Designing a minibinder against methyltransferase-like protein 5

The site on methyltransferase-like protein 5 poses a mixed chemical problem: hydrophobic side chains on β-strands lie among charged groups and polar loops. A binder must cover the nonpolar surface while compensating any polar groups that it strips of water.

Target sequence: MKKLKLKELESCLQQVDTFESPKLLLEQYPTRPHIAACMLYTIHNTFDDIENKTIADLGCGCGMLSIGSAMLGAGFCVGFDIDAEALEIFNSNLEDFELTNVDFIQCDVCSLSDSMSETFDTVIMNPPFGTKHNKGMDMIFLKRALQMAKTAVYSLHKTSTRQVKLQYDLPASYKFHKKKSVDIEVDFIRFLPKNS

Starting binder, 90 residues: GLSEEEIMRKLKESAEEAKKIDDEVIMERLYIYIIRLELLAGLLEKGLTISLKRAEKRAKRAERVLKELRRRAERGEIKTFEDVDEVLSM

Structure prediction before any mutation:
């Protein structure tokens, strides 16, 4: 696999198409290329959790994290998202990047069963923040991710979710800003499944 | 086109054929590909399908890749990890 510099990864990710009209009820906050690049670069270079690994991307949207993982040499990546419109954009992105080791599935992540246990090496996500209509959804995503991962789960959470940070080994924390007119502070958190 | 059941069977069969390869250089690089095939078949079995068109392409590619890998191995053309990776990327 080729070693990409952080700025090269970010530059490639800027070519990923995202939502024209994000669905606020689904808390669709596209991961900005810079944030995605920093997150993935850390996972890859600090923890060696991407190269030649099987990766799940929960709430993958248009594929920013999945595509970046493939660029860093992931063995295989599968995105999971409920929004068919987001996945149409994801498909278009995969065709543009000519990626053959990335796939996606339309599904409700909250409905995944224990049969998915330890199916993937690494799980990555930028889940809904769990506000009003999505109450508790960030924690449901985290629970599913911890069941699915053999090695580690990587997630972005609102800074106010610090009780999750205290429960797990937390090697890094990044502060990111998302929305165009309003900044939302998030932490980048590494979680370990009980059996790792 | 192939049915979902036929696609799932082909993926599983390719994974099992790949496991039978008795070559350390090949197997060191092939294991992630085997896991990929088993994972795709398992997703289909659970009704969590990528499109059938994509799944069919994955299944047919697996057959081609394993055939080529065996062919090059028989000719003594597989000596390094890079030789295996080249075939896996076809």

All structures and binding effects described here are computed predictions, not measurements. Each candidate carries mutations in the binder and is compared with the template, the best design so far.

1. Q: What happens with glutamine in place of Arg36 (helix 2) and valine in place of Arg58 (helix 3)? A: The candidate ranks far worse. In the template, both arginines hydrogen-bond to the backbone of target Thr100, and Arg58 forms a salt bridge with target Asp103. Removing these links may explain the result, but the candidate cannot be placed reliably on the target, and neither mutation can be blamed alone.

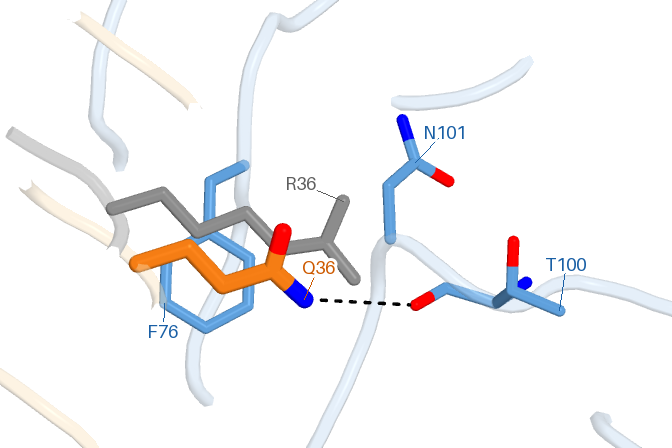
Glutamine (orange) in place of Arg36 (gray), with target Phe76, Thr100 and Asn101 (blue). Here and below, any dashes link polar atoms that lie close in one sampled model; the text goes by what most predictions agree on, which may be fewer bonds.

2. Q: How does valine in place of Leu39, on helix 2, fare? A: It gives a predicted gain and becomes the template. Valine touches the same target residues as leucine, Phe76, Thr119 and Phe120, while binder Arg36 gains a salt bridge to target Asp103. The shorter hydrophobic side chain may let the helix settle more comfortably.

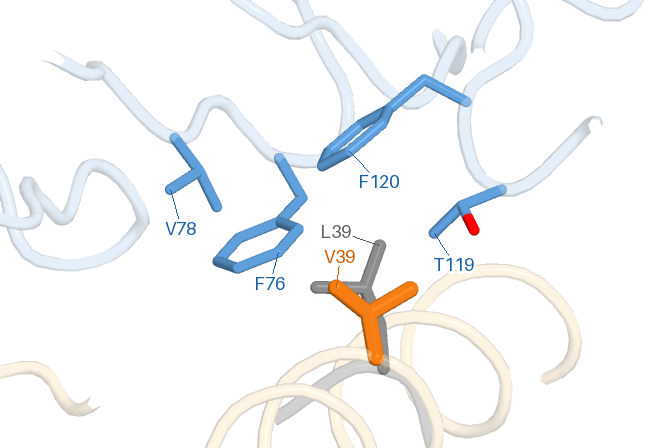
Valine in place of Leu39, with target Phe76, Val78, Thr119 and Phe120.

3. Q: What does glutamine in place of Arg36 do alone? A: It is computed to be unfavorable. Glutamine still lies against target Phe76 but gives up arginine's Asn101 contact, Thr100 backbone bond and Asp103 salt bridge. Binder Arg58 picks up a bond to target Thr100, apparently too little compensation in this template.

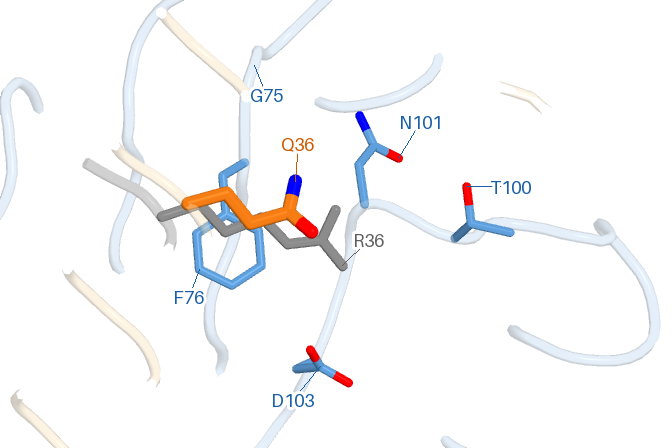
Glutamine in place of Arg36, with target Phe76, Thr100, Asn101 and Asp103.

4. Q: What follows from histidine in place of Arg29, on helix 2? A: The mutation is predicted to diminish binding. Arginine only grazes target Asn52, histidine has no lasting partner, and binder Leu48 loses contact with target Ile105. These small changes do not clearly explain the result.

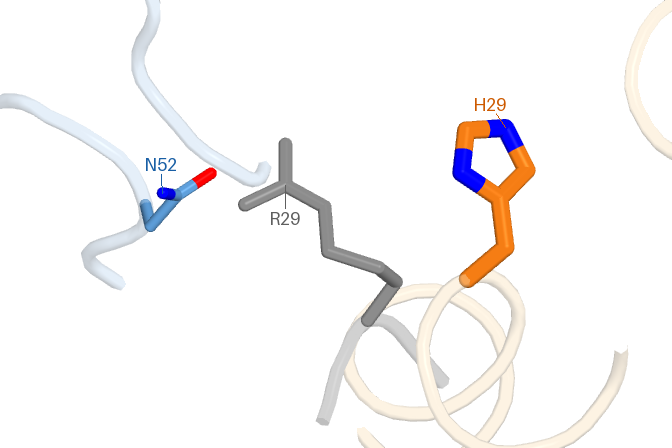
Histidine in place of Arg29, with target Asn52.

5. Q: How does methionine in place of Val39 compare? A: It is inferior by the score. Methionine keeps valine's partners and also reaches target Thr54, but the salt bridge from binder Arg36 to target Asp103 disappears. Since leucine also ranks below valine, this position probably suits a compact side chain.

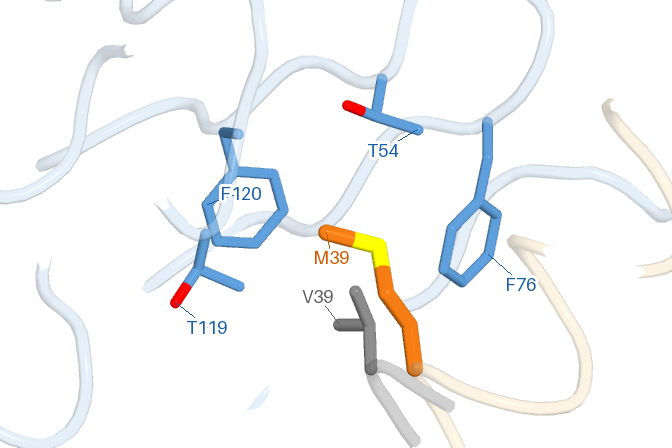
Methionine in place of Val39, with target Thr54, Phe76, Thr119 and Phe120.

6. Q: What comes of proline in place of Ile32 with alanine in place of Leu43, both on helix 2? A: The pair brings a large predicted gain and is carried forward. Isoleucine touches target Gly75, whereas proline also meets Asn52 and Thr54. Alanine keeps target Ile105 but gives up Phe80 and Met116. Binder Glu28 gains a backbone hydrogen bond to target Asn52, and binder Arg29 a salt bridge to target Glu51, although binder Arg36 and Val39 lose some packing. The helix may sit closer to the target's Glu51 loop, but the credit cannot be divided between the mutations.

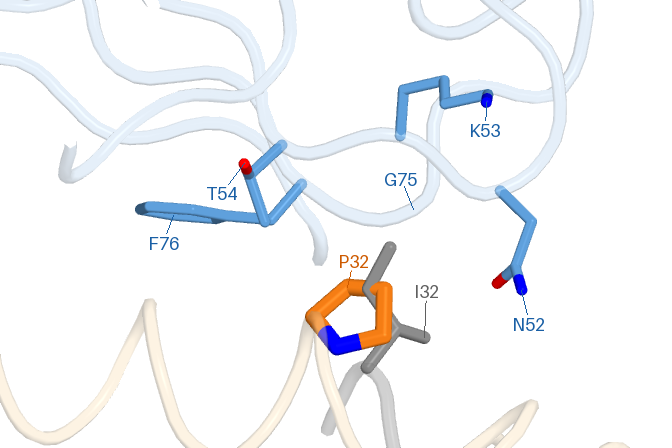
Proline in place of Ile32, with target Asn52, Thr54 and Gly75.

7. Q: What about serine in place of Arg29 with glutamine in place of Ile35, also on helix 2? A: A large predicted loss results. Serine lacks arginine's links to target Glu51 and Asn52, and binder Glu28 loses its backbone bond. Glutamine touches target Thr54 as isoleucine does, but brings a polar amide to that packing. Either mutation could be responsible.

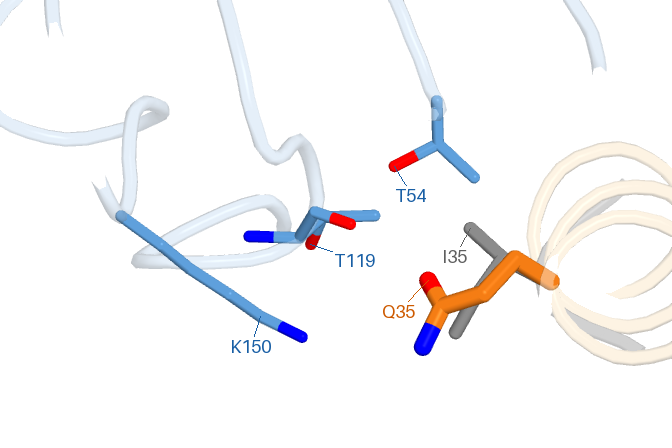
Glutamine in place of Ile35, with target Thr54, Thr119 and Lys150.

8. Q: How does glutamine in place of Arg36 fare on the present template? A: It ranks better and is kept. Glutamine preserves the packing on target Phe76 and the Thr100 backbone bond, and adds a hydrogen bond to Asp103. Binder Ile35 and Val39 also gain contact with target Phe76. The contrast with candidate 3 suggests that the mutations at 32 and 43 position the helix so that a shorter side chain reaches both polar partners.

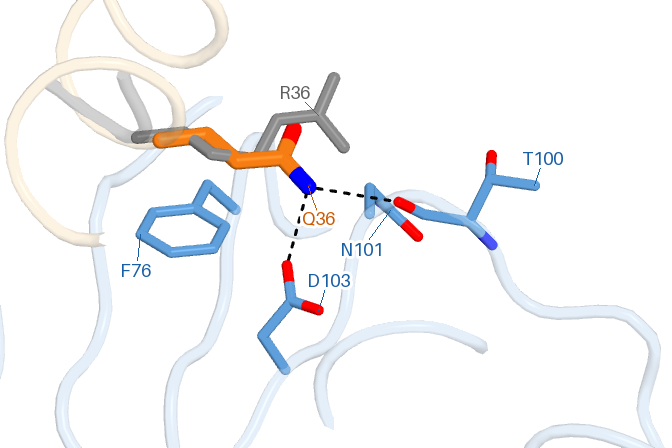
Glutamine in place of Arg36, with target Phe76, Thr100, Asn101 and Asp103.

9. Q: What is the effect of methionine in place of Gln36 with asparagine in place of Ser51, in a binder loop? A: The ranking is about level, so the template stays. Methionine retains target Phe76 but lacks glutamine's hydrogen bonds. Where serine only brushes target Phe104, asparagine rests against it and bonds to Asn91. A loss at one position may offset a gain at the other.

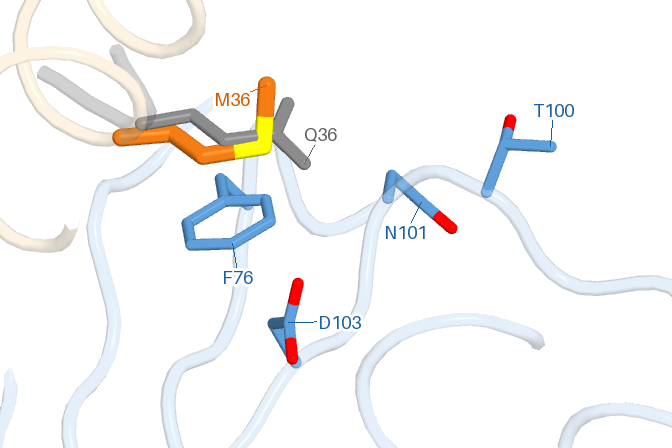
Methionine in place of Gln36, with target Phe76, Thr100 and Asp103.

10. Q: Where does histidine in place of Pro32 rank? A: It is far inferior by the score. Histidine adds target Lys53 to proline's partners, yet binder Glu28, Arg29 and Ile35 lose their respective links to target Asn52, Glu51 and Phe76. The larger ring plausibly pushes its neighbors away from the surface.

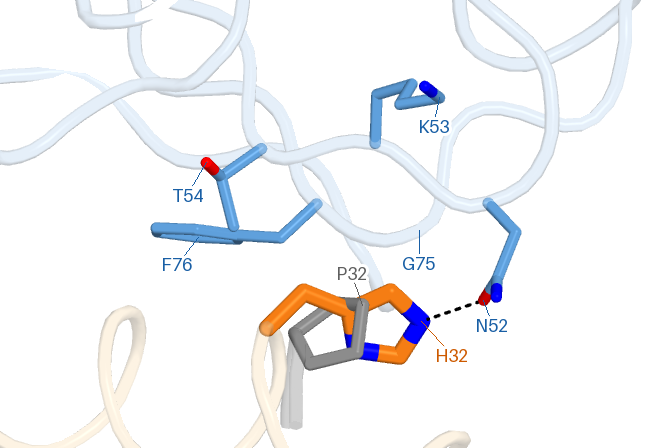
Histidine in place of Pro32, with target Asn52, Lys53, Thr54 and Gly75.

11. Q: What does alanine in place of the binder's Lys53, on helix 3, do? A: Predicted binding is essentially unchanged, and the template stands. Neither residue holds a steady contact with the target, which probably makes the long side chain dispensable.

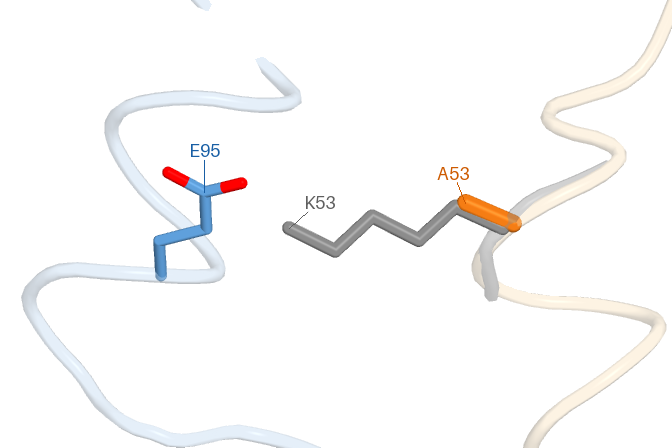
Alanine in place of binder Lys53, with target Glu95.

12. Q: How does asparagine in place of Arg58 compare? A: It ranks about the same and is not adopted. Arginine touches target Thr100 and bonds to its backbone, while asparagine bonds to Asp103. One polar link appears to substitute for the other.

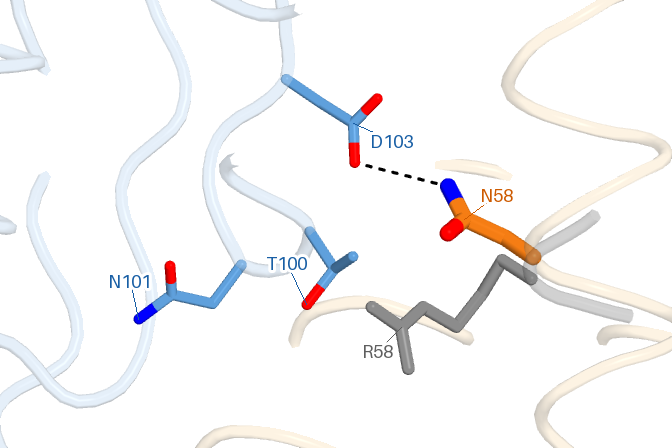
Asparagine in place of Arg58, with target Thr100, Asn101 and Asp103.

13. Q: What happens with arginine in place of the binder's Lys53? A: The mutation is computed to be neutral, so lysine stays. Arginine forms a salt bridge with target Glu95 that lysine lacks. If the pair is exposed, competition from water could leave it little net value.

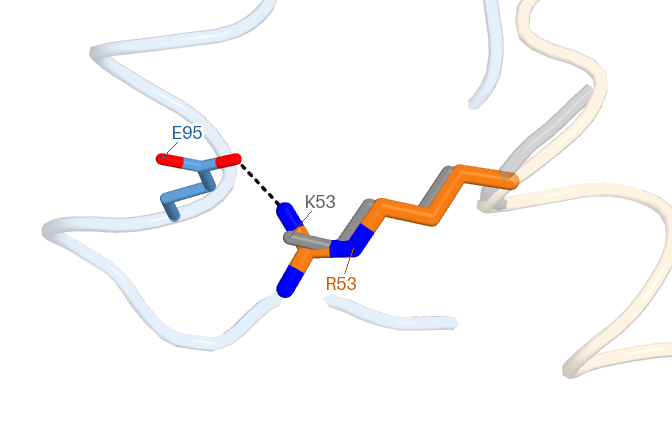
Arginine in place of binder Lys53, with target Glu95.

14. Q: What follows from phenylalanine in place of Ala43? A: The result is a predicted loss. The ring reaches beyond target Ile105 to Val78, Phe80 and Met116, but binder Arg29, Val39 and Arg54 lose packing on target Asn52, Phe120 and Leu94, respectively. Local bulk seems to cost fit across the wider interface.

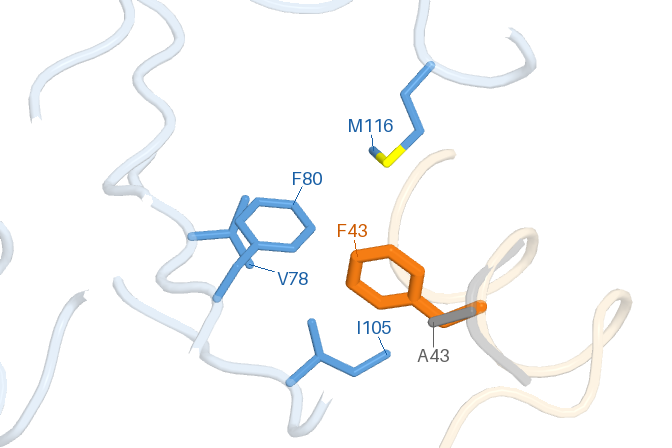
Phenylalanine in place of Ala43, with target Val78, Phe80, Ile105 and Met116.

15. Q: How does arginine in place of Leu40, on helix 2, fare? A: It is computed to be strongly unfavorable. Leucine rests against target Asp103, which might seem to invite a positive charge, but the candidate has no dependable bound model. Arginine may be too long or too costly to bury here, though no contacts confirm this.

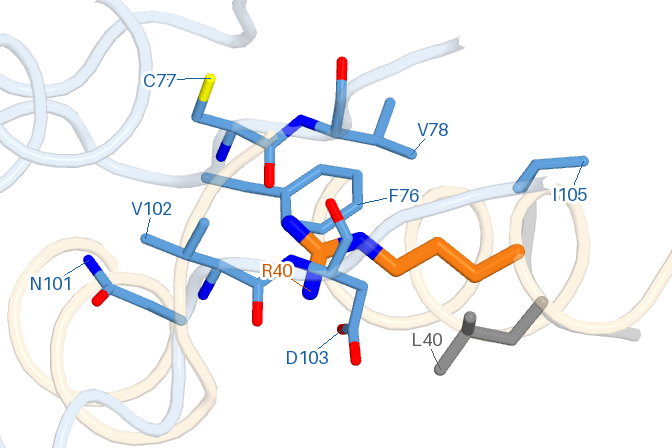
Arginine in place of Leu40, laid onto the template's pose, with target Phe76, Val78, Asp103 and Ile105.

16. Q: What is the effect of valine in place of Arg54, on helix 3? A: The ranking hardly moves, and the template remains. Arginine touches target Leu94, bonds to the Leu99 and Val102 backbones and pairs with Asp103, whereas valine merely skims Asn91 and Asp103. The contacts do not explain why this costs so little.

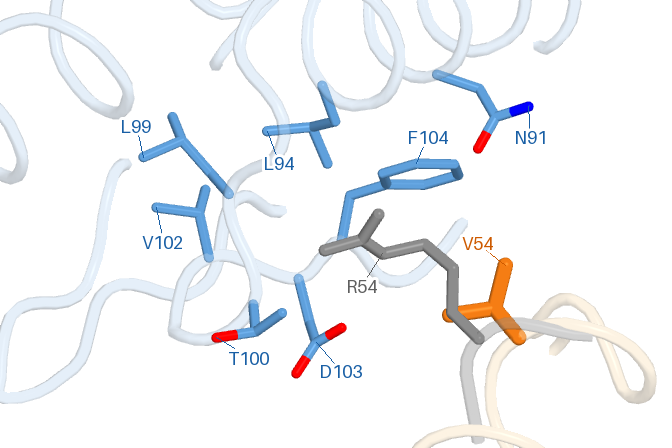
Valine in place of Arg54, with target Asn91, Leu94, Leu99, Val102 and Asp103.

17. Q: What comes of valine in place of Thr49, in the binder loop, with tyrosine in place of Arg54? A: Together they give no clear predicted gain or loss and are not kept. Valine preserves threonine's packing and hydrogen bond with target Gln106, as expected for a bond between backbones. Tyrosine keeps target Leu94 and trades arginine's polar links for a bond to Asn91, while binder Lys53 pairs with target Glu95. These exchanges may balance out.

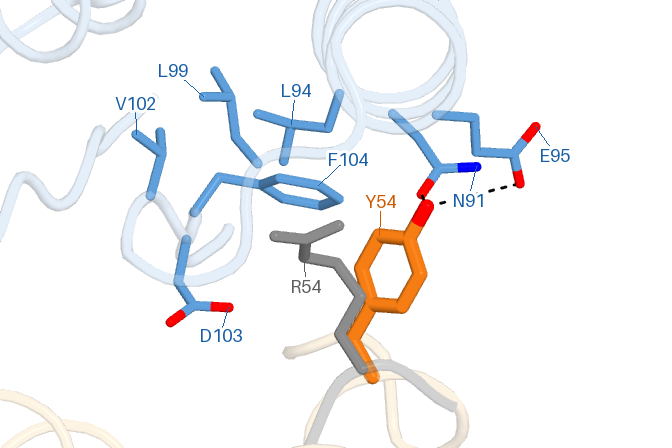
Tyrosine in place of Arg54, with target Asn91, Leu94, Glu95 and Asp103.

The best design overall is candidate 8, which ranks far better than the start and has a confidently predicted interface. It carries proline in place of Ile32, glutamine in place of Arg36, valine in place of Leu39 and alanine in place of Leu43.

Final sequence: GLSEEEIMRKLKESAEEAKKIDDEVIMERLYPYIIQLEVLAGALEKGLTISLKRAEKRAKRAERVLKELRRRAERGEIKTFEDVDEVLSM

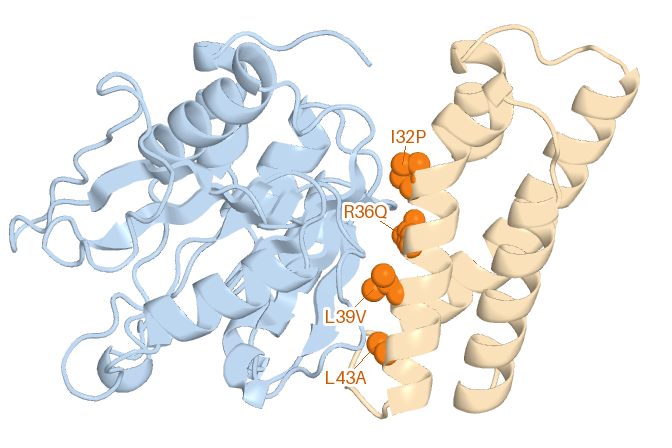
The final complex, with the target pale blue, the binder pale orange and side chains that differ from the start as orange spheres.

The predictions favor a binder whose helix 2 carries the interface with compact side chains: Pro32 against target Asn52, Thr54 and Gly75, Val39 against target Phe76 and Phe120, and Ala43 against target Ile105. The benefit of Pro32 and Ala43 is seen only as a pair. With both present, position 36 favors glutamine, which links target Thr100 and Asp103; without them, arginine ranks better. The predictions also favor keeping binder Arg29 near target Glu51, leucine at 40 and, less certainly, isoleucine at 35.

The binder loop adds a backbone bond to target Gln106, while positions 53, 54 and 58 on helix 3 tolerate the single mutations tried. The changes to avoid are bulky residues at 32, 39 or 43 and arginine at 40. At this site, extra contacts from a larger side chain on helix 2 tend to cost contacts elsewhere and diminish predicted binding.